The target is a thioredoxin domain-containing protein from Burkholderiales.

Target sequence: MLSLCAPLAAALEIVPFSAEALAQAQRADAPIALHFHSKSCGTCRLQAKAFEAMRADTGLALTLLVVDFDEDRETSRAFRVMAPGALIVLRGSVERARLLGVVEPERLRAALRSAL

Starting minibinder: QENLAGGAGFMSREDFERLAEAAAWYVQQLRRGPRRELRRLIERYNEEELREMMEIAAYFVRLARAQGDEELARLYLEFYRRLARQLRRLRRR

A model of the two together, with the target as the first chain:
Amino acid sequence: MLSLCAPLAAALEIVPFSAEALAQAQRADAPIALHFHSKSCGTCRLQAKAFEAMRADTGLALTLLVVDFDEDRETSRAFRVMAPGALIVLRGSVERARLLGVVEPERLRAALRSAL
Amino acid sequence: QENLAGGAGFMSREDFERLAEAAAWYVQQLRRGPRRELRRLIERYNEEELREMMEIAAYFVRLARAQGDEELARLYLEFYRRLARQLRRLRRR
């Protein structure tokens, strides 16, 4: 009975946003998250640092898609994000959490876990 | 509608709350001092987004003044002015 055994390499995967990655997660009813990032956003840098540290947490097996808030206004509008530093967590097409400006690692982790 | 009647007209309560949270974030950046990066973020808004955020900013100017918080009122007014400047820039085309 190995169907629920998490692989040791299963961890938070942080990659650039692509519409295909999002659509694939939606079709699979899989957990996925969006981080709306801007280089002009200090809170975004703190959030990214926290997410990078979370790669060591093997209990966070989901993909985090990094949306370029400065250049990809289409995706930001689709998710009604008007400021950088937003984290949106989905299971498939269902929004499980939405945070704006939160930098505390434990709050970010709890949001990510809400989709698992 | 444009008068920020809290979801009345064309703005749902959910949309109002999202815009208000974003406006608060921008105001916190202004509290830390003027930043060139903030202008770049505002420049990415389209005309509808600018009008919506201006209505939100105007609402919070009035609310802050009613509460006697003149520092906060000045910050929301500065945010409003930056949005208005960008809107005028878009309309000059």

All structures and effects on binding described here are computed by a model, and none has been measured.

## Arg18, Trp25, Tyr45 and Asn46

What happens if the binder changes arginine 18 to isoleucine, tryptophan 25 to phenylalanine, and both tyrosine 45 and asparagine 46 to aspartate? In the starting design, our template, Arg18 rests on target Arg98, Trp25 on target Ala83 and Pro84, and Asn46 on target Arg77. Tyr45 lies against target Met82 and hydrogen-bonds to its backbone.

The variant comes out far behind in the prediction. The model cannot place it reliably, so no single mutation can be blamed.

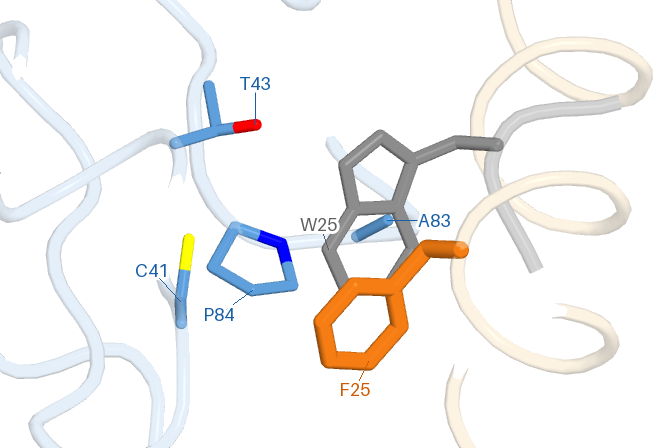
Tryptophan 25 to phenylalanine near target Ala83 and Pro84, with the old side chain gray, the new one orange and target residues blue. In every panel, a dashed line is a polar contact in that particular model; the text follows the consensus of the predictions, so the two can differ.

## Asp15, Leu41 and Glu49

How about aspartate 15 to alanine, leucine 41 to lysine and glutamate 49 to glutamine? Asp15 forms a salt bridge with target Arg80, and Glu49 with target Arg73 and Arg77. Leu41 nestles against target Phe69 and Pro84.

The prediction puts this far behind, with no dependable pose. Neutralizing acids that face arginines could be costly, as could putting a charge on a greasy patch.

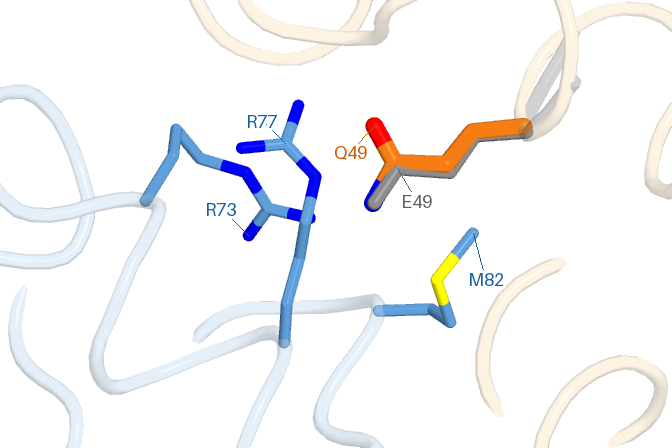
Glutamate 49 to glutamine, overlaid on the earlier pose, near target Arg73, Arg77 and Met82.

## Asp15, Ala22 and Arg44

What if aspartate 15 to alanine comes with alanine 22 to proline and arginine 44 to glutamine? Asp15 pairs with target Arg80, and Ala22 touches target Met82. Arg44 contacts target Arg73, Glu71 and the Asp70 backbone.

This also lands far behind in the prediction, its position uncertain. Proline lacks a backbone NH and may disrupt the first helix.

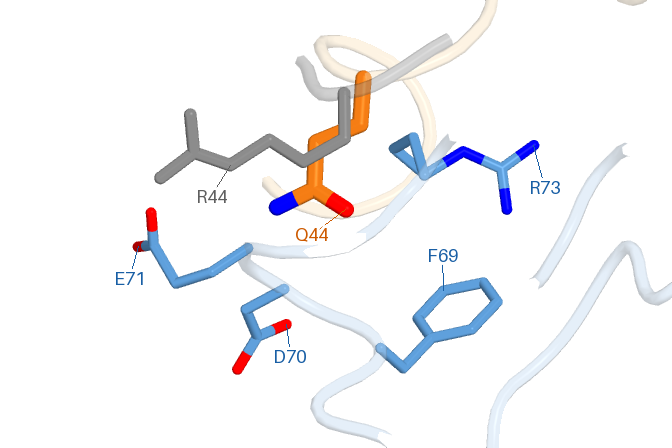
Arginine 44 to glutamine near target Asp70, Glu71 and Arg73.

## Ala22, Glu37, Arg44 and Tyr45

What comes of alanine 22 to glutamate, glutamate 37 to asparagine, arginine 44 to lysine and tyrosine 45 to tryptophan? Ala22 and Tyr45 both meet target Met82, Glu37 touches target Ser40, and Arg44 pairs with target Glu71.

Far behind is the predicted result, and no trustworthy complex emerges. Added charge and bulk around the methionine are plausible culprits.

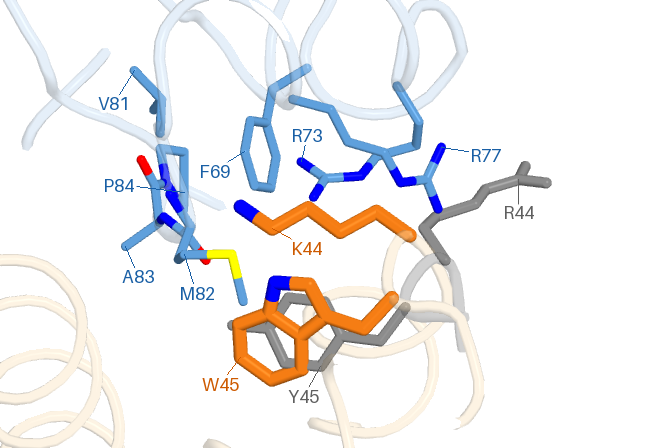
Arginine 44 to lysine and tyrosine 45 to tryptophan, overlaid on the earlier pose, near target Phe69, Arg73 and Met82.

## An acid at position 18

What does arginine 18 to aspartate do alone? This first-helix arginine sits close to like charges on target Arg80 and Arg98.

The variant comes out about level in the prediction. Asp18 hardly reaches either arginine, so any relief from repulsion may be offset by lost packing.

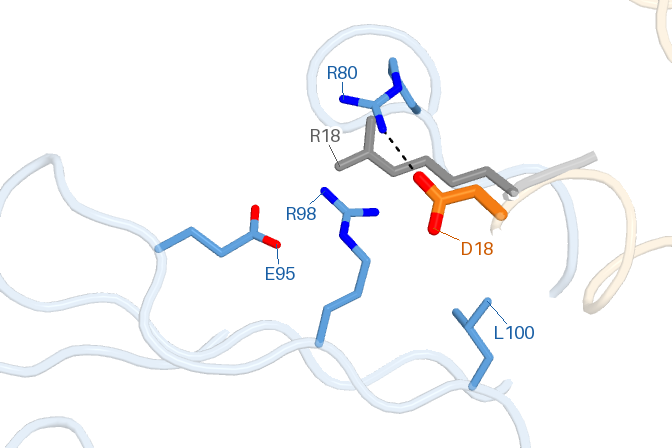
Arginine 18 to aspartate near target Arg80 and Arg98.

## A hydrophobe at position 18

And arginine 18 to isoleucine, replacing the same side chain beside target Arg80 and Arg98?

This one comes out ahead in the prediction and becomes the template. Ile18 packs against both arginines, although binder Glu14 now sits near the like charge of target Glu95. Arginine has a hydrocarbon stem, and covering it probably helps more than merely reversing the charge. The first variant carried this mutation too, so its companions apparently overwhelmed the benefit.

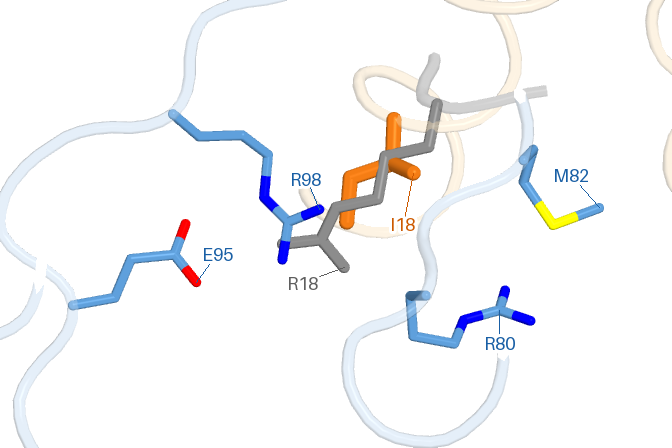
Arginine 18 to isoleucine near target Arg80 and Arg98.

## Trp25

How does tryptophan 25 to lysine fare? The tryptophan ring projects from the first helix onto target Ala83 and Pro84.

It falls far behind in the prediction. Lys25 only grazes those residues and their neighbors, while binder Glu21 picks up contact with target Leu100. A thin, charged chain probably cannot cover this nonpolar surface as a broad ring does.

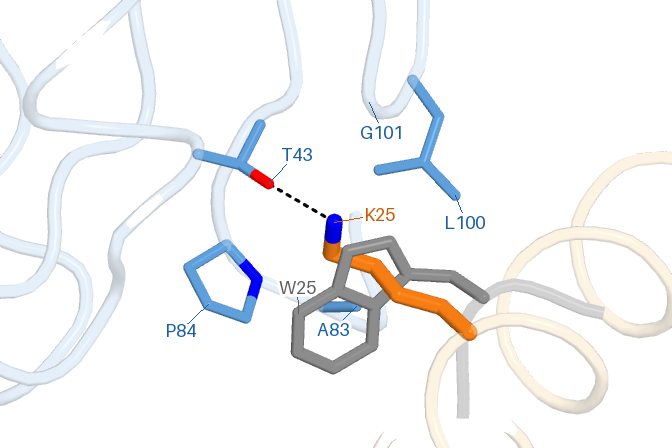
Tryptophan 25 to lysine near target Ala83, Pro84 and Leu100.

## Glu49

What is the effect of glutamate 49 to aspartate, one carbon shorter? From the third helix, Glu49 bridges to target Arg73 and Arg77 and touches target Met82.

The variant comes out behind in the prediction. Asp49 keeps the Arg77 and Met82 contacts but loses Arg73, suggesting that reach matters as well as charge.

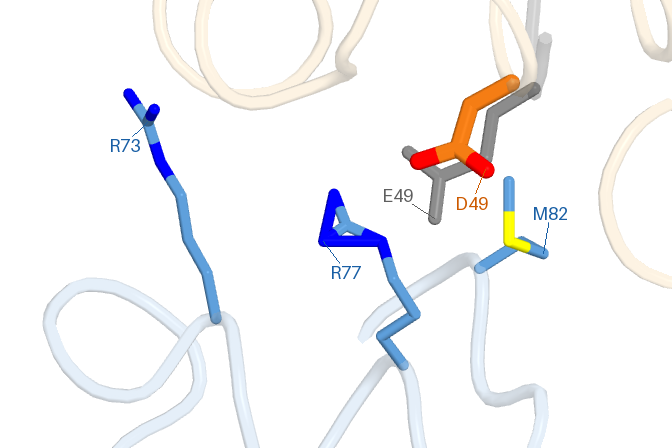
Glutamate 49 to aspartate near target Arg73, Arg77 and Met82.

## Glu21, Trp25, Leu41 and Tyr45

What about glutamate 21 to leucine, tryptophan 25 to glutamine, leucine 41 to phenylalanine and tyrosine 45 to valine? Glu21 skims target Leu100, while the others cover target Phe69, Met82, Ala83 and Pro84.

The prediction leaves it far behind and offers no credible pose. Losing the tryptophan is a likely contributor, given the lysine result.

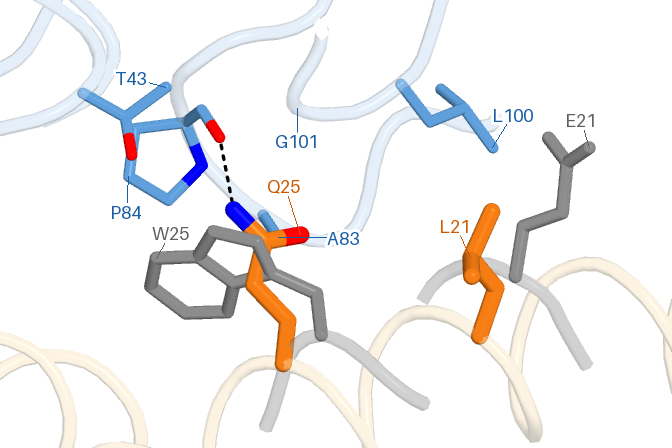
Tryptophan 25 to glutamine and glutamate 21 to leucine near target Ala83, Pro84 and Leu100.

## Glu14, Ala22, Ile42 and Asn46

Where do glutamate 14 to arginine, alanine 22 to threonine, isoleucine 42 to leucine and asparagine 46 to aspartate lead? Glu14 faces target Glu95, Ala22 touches target Met82, Asn46 brushes target Arg77, and Ile42 has no consistent partner.

The variant moves ahead in the prediction, and all four mutations enter the template. Arg14 forms a salt bridge with Glu95, despite nearing target Arg98. Thr22 stays on Met82, while Leu42 and Asp46 contribute little direct contact. Binder Trp25 gains target Leu100, but Glu37 and Arg44 let go of target Ser40 and Asp70, respectively. Turning repulsion into attraction at position 14 may help, though no variant isolates it.

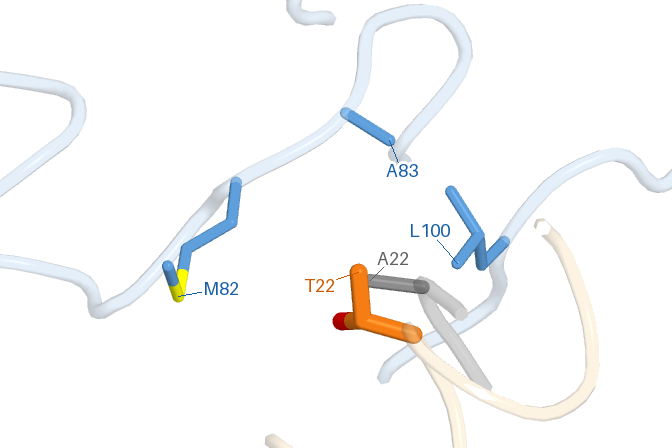
Alanine 22 to threonine near target Met82, Ala83 and Leu100.

## Ile18, Trp25 and Arg44

What follows from isoleucine 18 to phenylalanine, tryptophan 25 to glutamine and arginine 44 to histidine? Ile18 covers target Arg80 and Arg98, and Trp25 covers target Ala83 and Leu100. Arg44 now lies along target Phe69 and Arg73, hydrogen-bonding to the Phe69 backbone.

This combination trails far behind in the prediction. Phe18 trades Arg80 for target Val81 and Leu100, Gln25 loses Ala83, and His44 leaves Phe69 for target Asp70. Any of these shifts could matter.

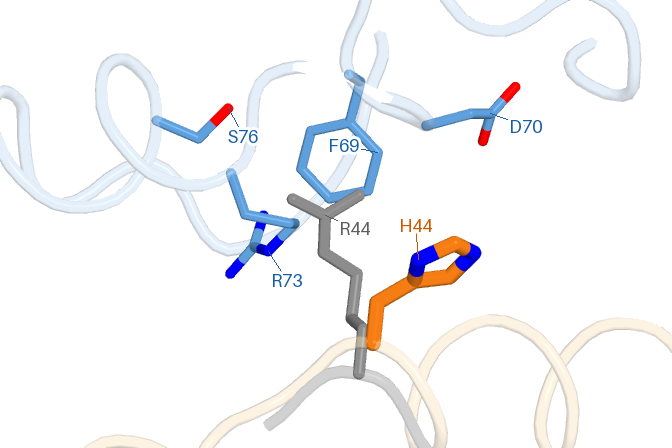
Arginine 44 to histidine near target Phe69, Asp70 and Arg73.

## Asp15, Glu21, Trp25 and Val27

How do aspartate 15 to glutamate, glutamate 21 to alanine, tryptophan 25 to tyrosine and valine 27 to alanine play out? Asp15 pairs with target Arg80, Glu21 and Trp25 share target Leu100, and Val27 makes no lasting target contact.

The variant ends up far behind in the prediction. Glu15 scarcely meets Arg80. Ala21 keeps Leu100, but Tyr25 leaves it, lying on target Cys41, Ala83 and Pro84, and binder Leu41 loses target Phe69. Even conservative swaps seem able to unsettle the fit.

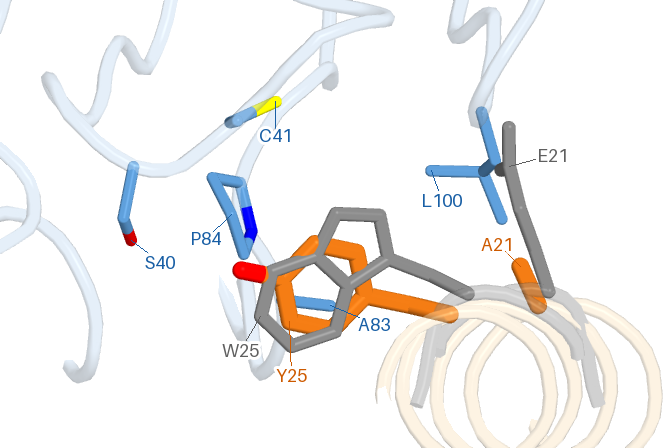
Tryptophan 25 to tyrosine and glutamate 21 to alanine, with the old binder overlaid on the new pose, near target Cys41, Pro84 and Leu100.

## Leu19, Arg44 and Glu49

What if we take leucine 19 to phenylalanine, arginine 44 to tyrosine and glutamate 49 to lysine? Leu19 and Glu49 touch target Met82, Glu49 pairs with target Arg77, and Arg44 holds target Phe69.

The model finds no convincing placement, and the variant is far behind in the prediction. A lysine facing Arg77 would be expected to repel it.

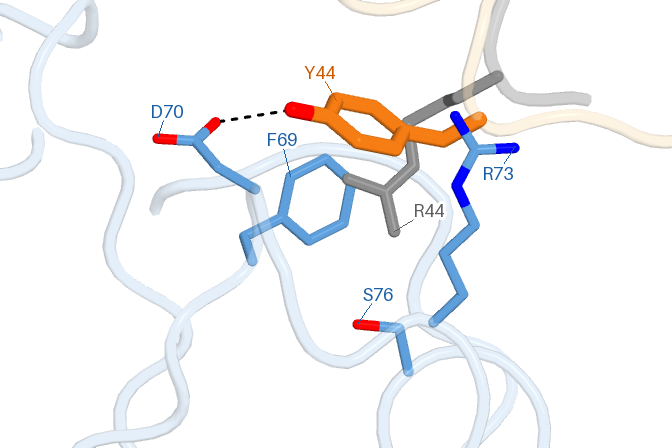
Arginine 44 to tyrosine near target Phe69 and Arg73.

## Arg14, Leu19 and Arg44

What happens with arginine 14 to lysine, leucine 19 to proline and arginine 44 to lysine? The old residues engage target Glu95, Met82 and Phe69, respectively.

The prediction places this variant far behind. Lys14 preserves the salt bridge, but Pro19 loses Met82 and Lys44 drops the hydrogen bond to Phe69. Proline may also strain the helix.

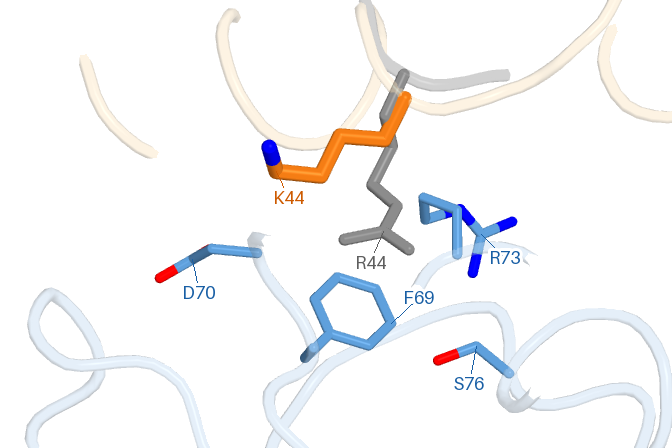
Arginine 44 to lysine near target Phe69, Asp70 and Arg73.

## Gln67

What does glutamine 67 to glutamate do? This third-helix residue has no regular contact with the target.

It comes out behind in the prediction. Glu67 makes none either, and binder Asp15 even gains packing against target Arg80, so the contacts do not explain the loss.

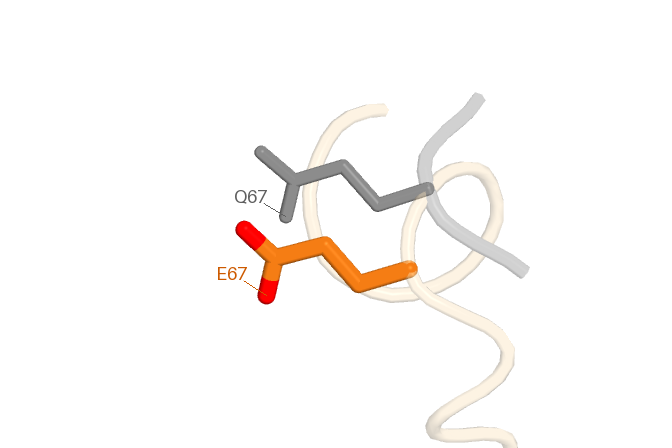
Glutamine 67 to glutamate, with no target residue close enough to draw.

## Arg14, Ile18 and Glu49

How about arginine 14 to lysine, isoleucine 18 to valine and glutamate 49 to asparagine? Arg14 pairs with target Glu95, Ile18 rests on target Arg80 and Arg98, and Glu49 pairs with target Arg77.

The variant drops far behind in the prediction, without a reliable pose. Shorter side chains and a missing acid may together give up too much contact.

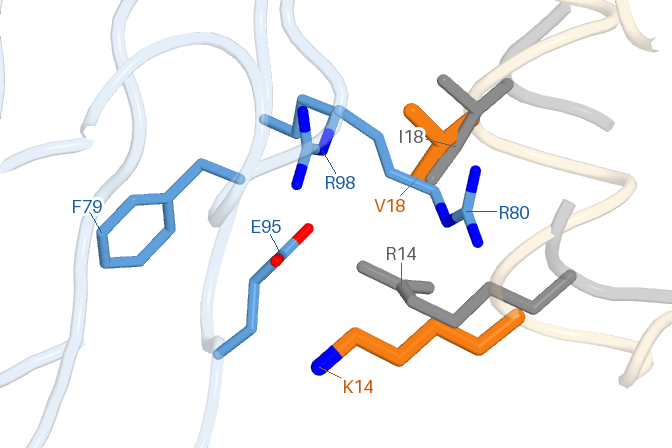
Isoleucine 18 to valine and arginine 14 to lysine near target Arg80, Glu95 and Arg98.

## Asp15, Arg44, Glu49 and Glu52

What results from aspartate 15 to asparagine, arginine 44 to glycine, and both glutamate 49 and glutamate 52 to aspartate? Asp15 and Glu52 bridge to target Arg80, Glu49 bridges to target Arg77, and Arg44 lies on target Phe69.

Again the prediction is far behind, with the pose unresolved. Asp49 was already unfavorable alone, and glycine may loosen the second helix.

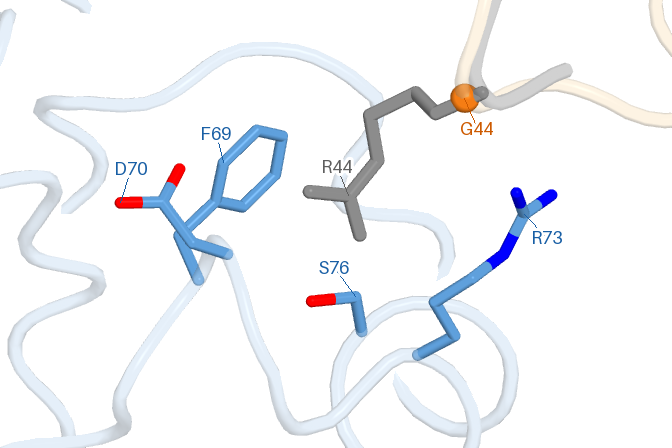
Arginine 44 to glycine, overlaid on the earlier pose, near target Phe69 and Arg73.

## Leu19, Tyr45 and Ala58

How do leucine 19 to tyrosine, tyrosine 45 to leucine and alanine 58 to arginine fare? Leu19 and the loop residue Tyr45 both press on target Met82, with Tyr45 also bonding to its backbone. Ala58 has no steady target partner.

The variant pulls ahead in the prediction and takes over as the template. Tyr19 and Leu45 both pack on Met82, without the old hydrogen bond, and Arg58 finds no stable contact. Binder Glu37 gains a hydrogen bond to target Ser40, while Glu52 loses target Arg80 and Met53 loses Met82. The swapped shapes may fit the methionine better, but the credit cannot be divided.

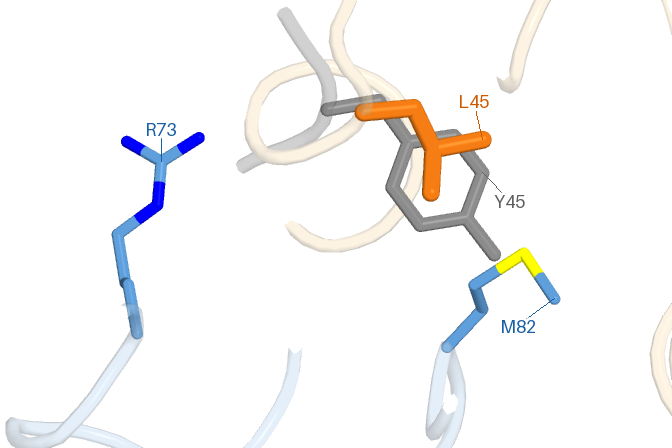
Tyrosine 45 to leucine near target Arg73 and Met82.

## Ile18, Tyr26, Pro34 and Asp46

What about isoleucine 18 to tyrosine, tyrosine 26 to phenylalanine, proline 34 to alanine and aspartate 46 to asparagine? Ile18 covers target Arg80 and Arg98, Tyr26 hydrogen-bonds to the target Met82 backbone, and Asp46 now pairs with target Arg77. Pro34 has no persistent target contact.

This comes out far behind in the prediction. Tyr18 keeps its packing and adds a hydrogen bond to the Arg80 backbone, but Phe26 merely rests on Met82 and Asn46 hardly touches Arg77. The lost polar contacts may outweigh the gain.

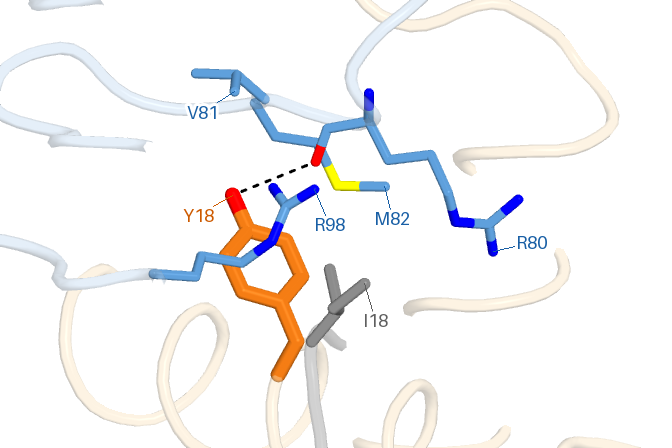
Isoleucine 18 to tyrosine near target Arg80, Met82 and Arg98.

## What the predictions favor

The best design is the template that gained Tyr19, Leu45 and Arg58, keeping Arg14, Ile18, Thr22, Leu42 and Asp46. It comes out far ahead of the start in the prediction, with a confidently modelled interface.

Final sequence: QENLAGGAGFMSRRDFEIYAETAAWYVQQLRRGPRRELRRLLERLDEEELREMMEIARYFVRLARAQGDEELARLYLEFYRRLARQLRRLRRR

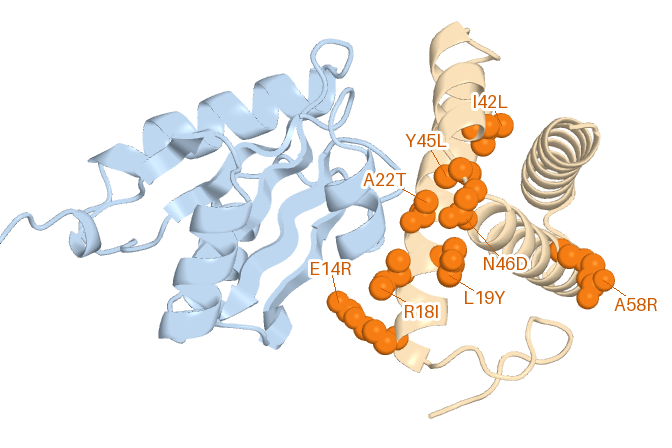
The final complex, with the target pale blue, the binder pale orange and side chains that differ from the start as orange spheres.

The predictions favor a binder that surrounds target Met82 with packing side chains, here Tyr19, Thr22, Leu45 and Glu49, while Tyr26 hydrogen-bonds to its backbone. Next door, a broad ring, Trp25, covers target Ala83, Pro84 and Leu100, and Leu41 and Arg44 lie on target Phe69. The stems of target Arg80 and Arg98 suit a hydrophobe, Ile18.

Around this core, the favored design matches charges: Arg14 with target Glu95, Asp15 with target Arg80 and Asp46 with target Arg77. Glutamate is preferred to aspartate at position 49, although its salt bridges are absent from the final model.

The clearest things to avoid are lysine in place of Trp25 and a shortened Glu49. Prolines in the first helix, neutralized interface acids and replacements for Arg44 also look unfavorable, but those were tested only alongside other mutations.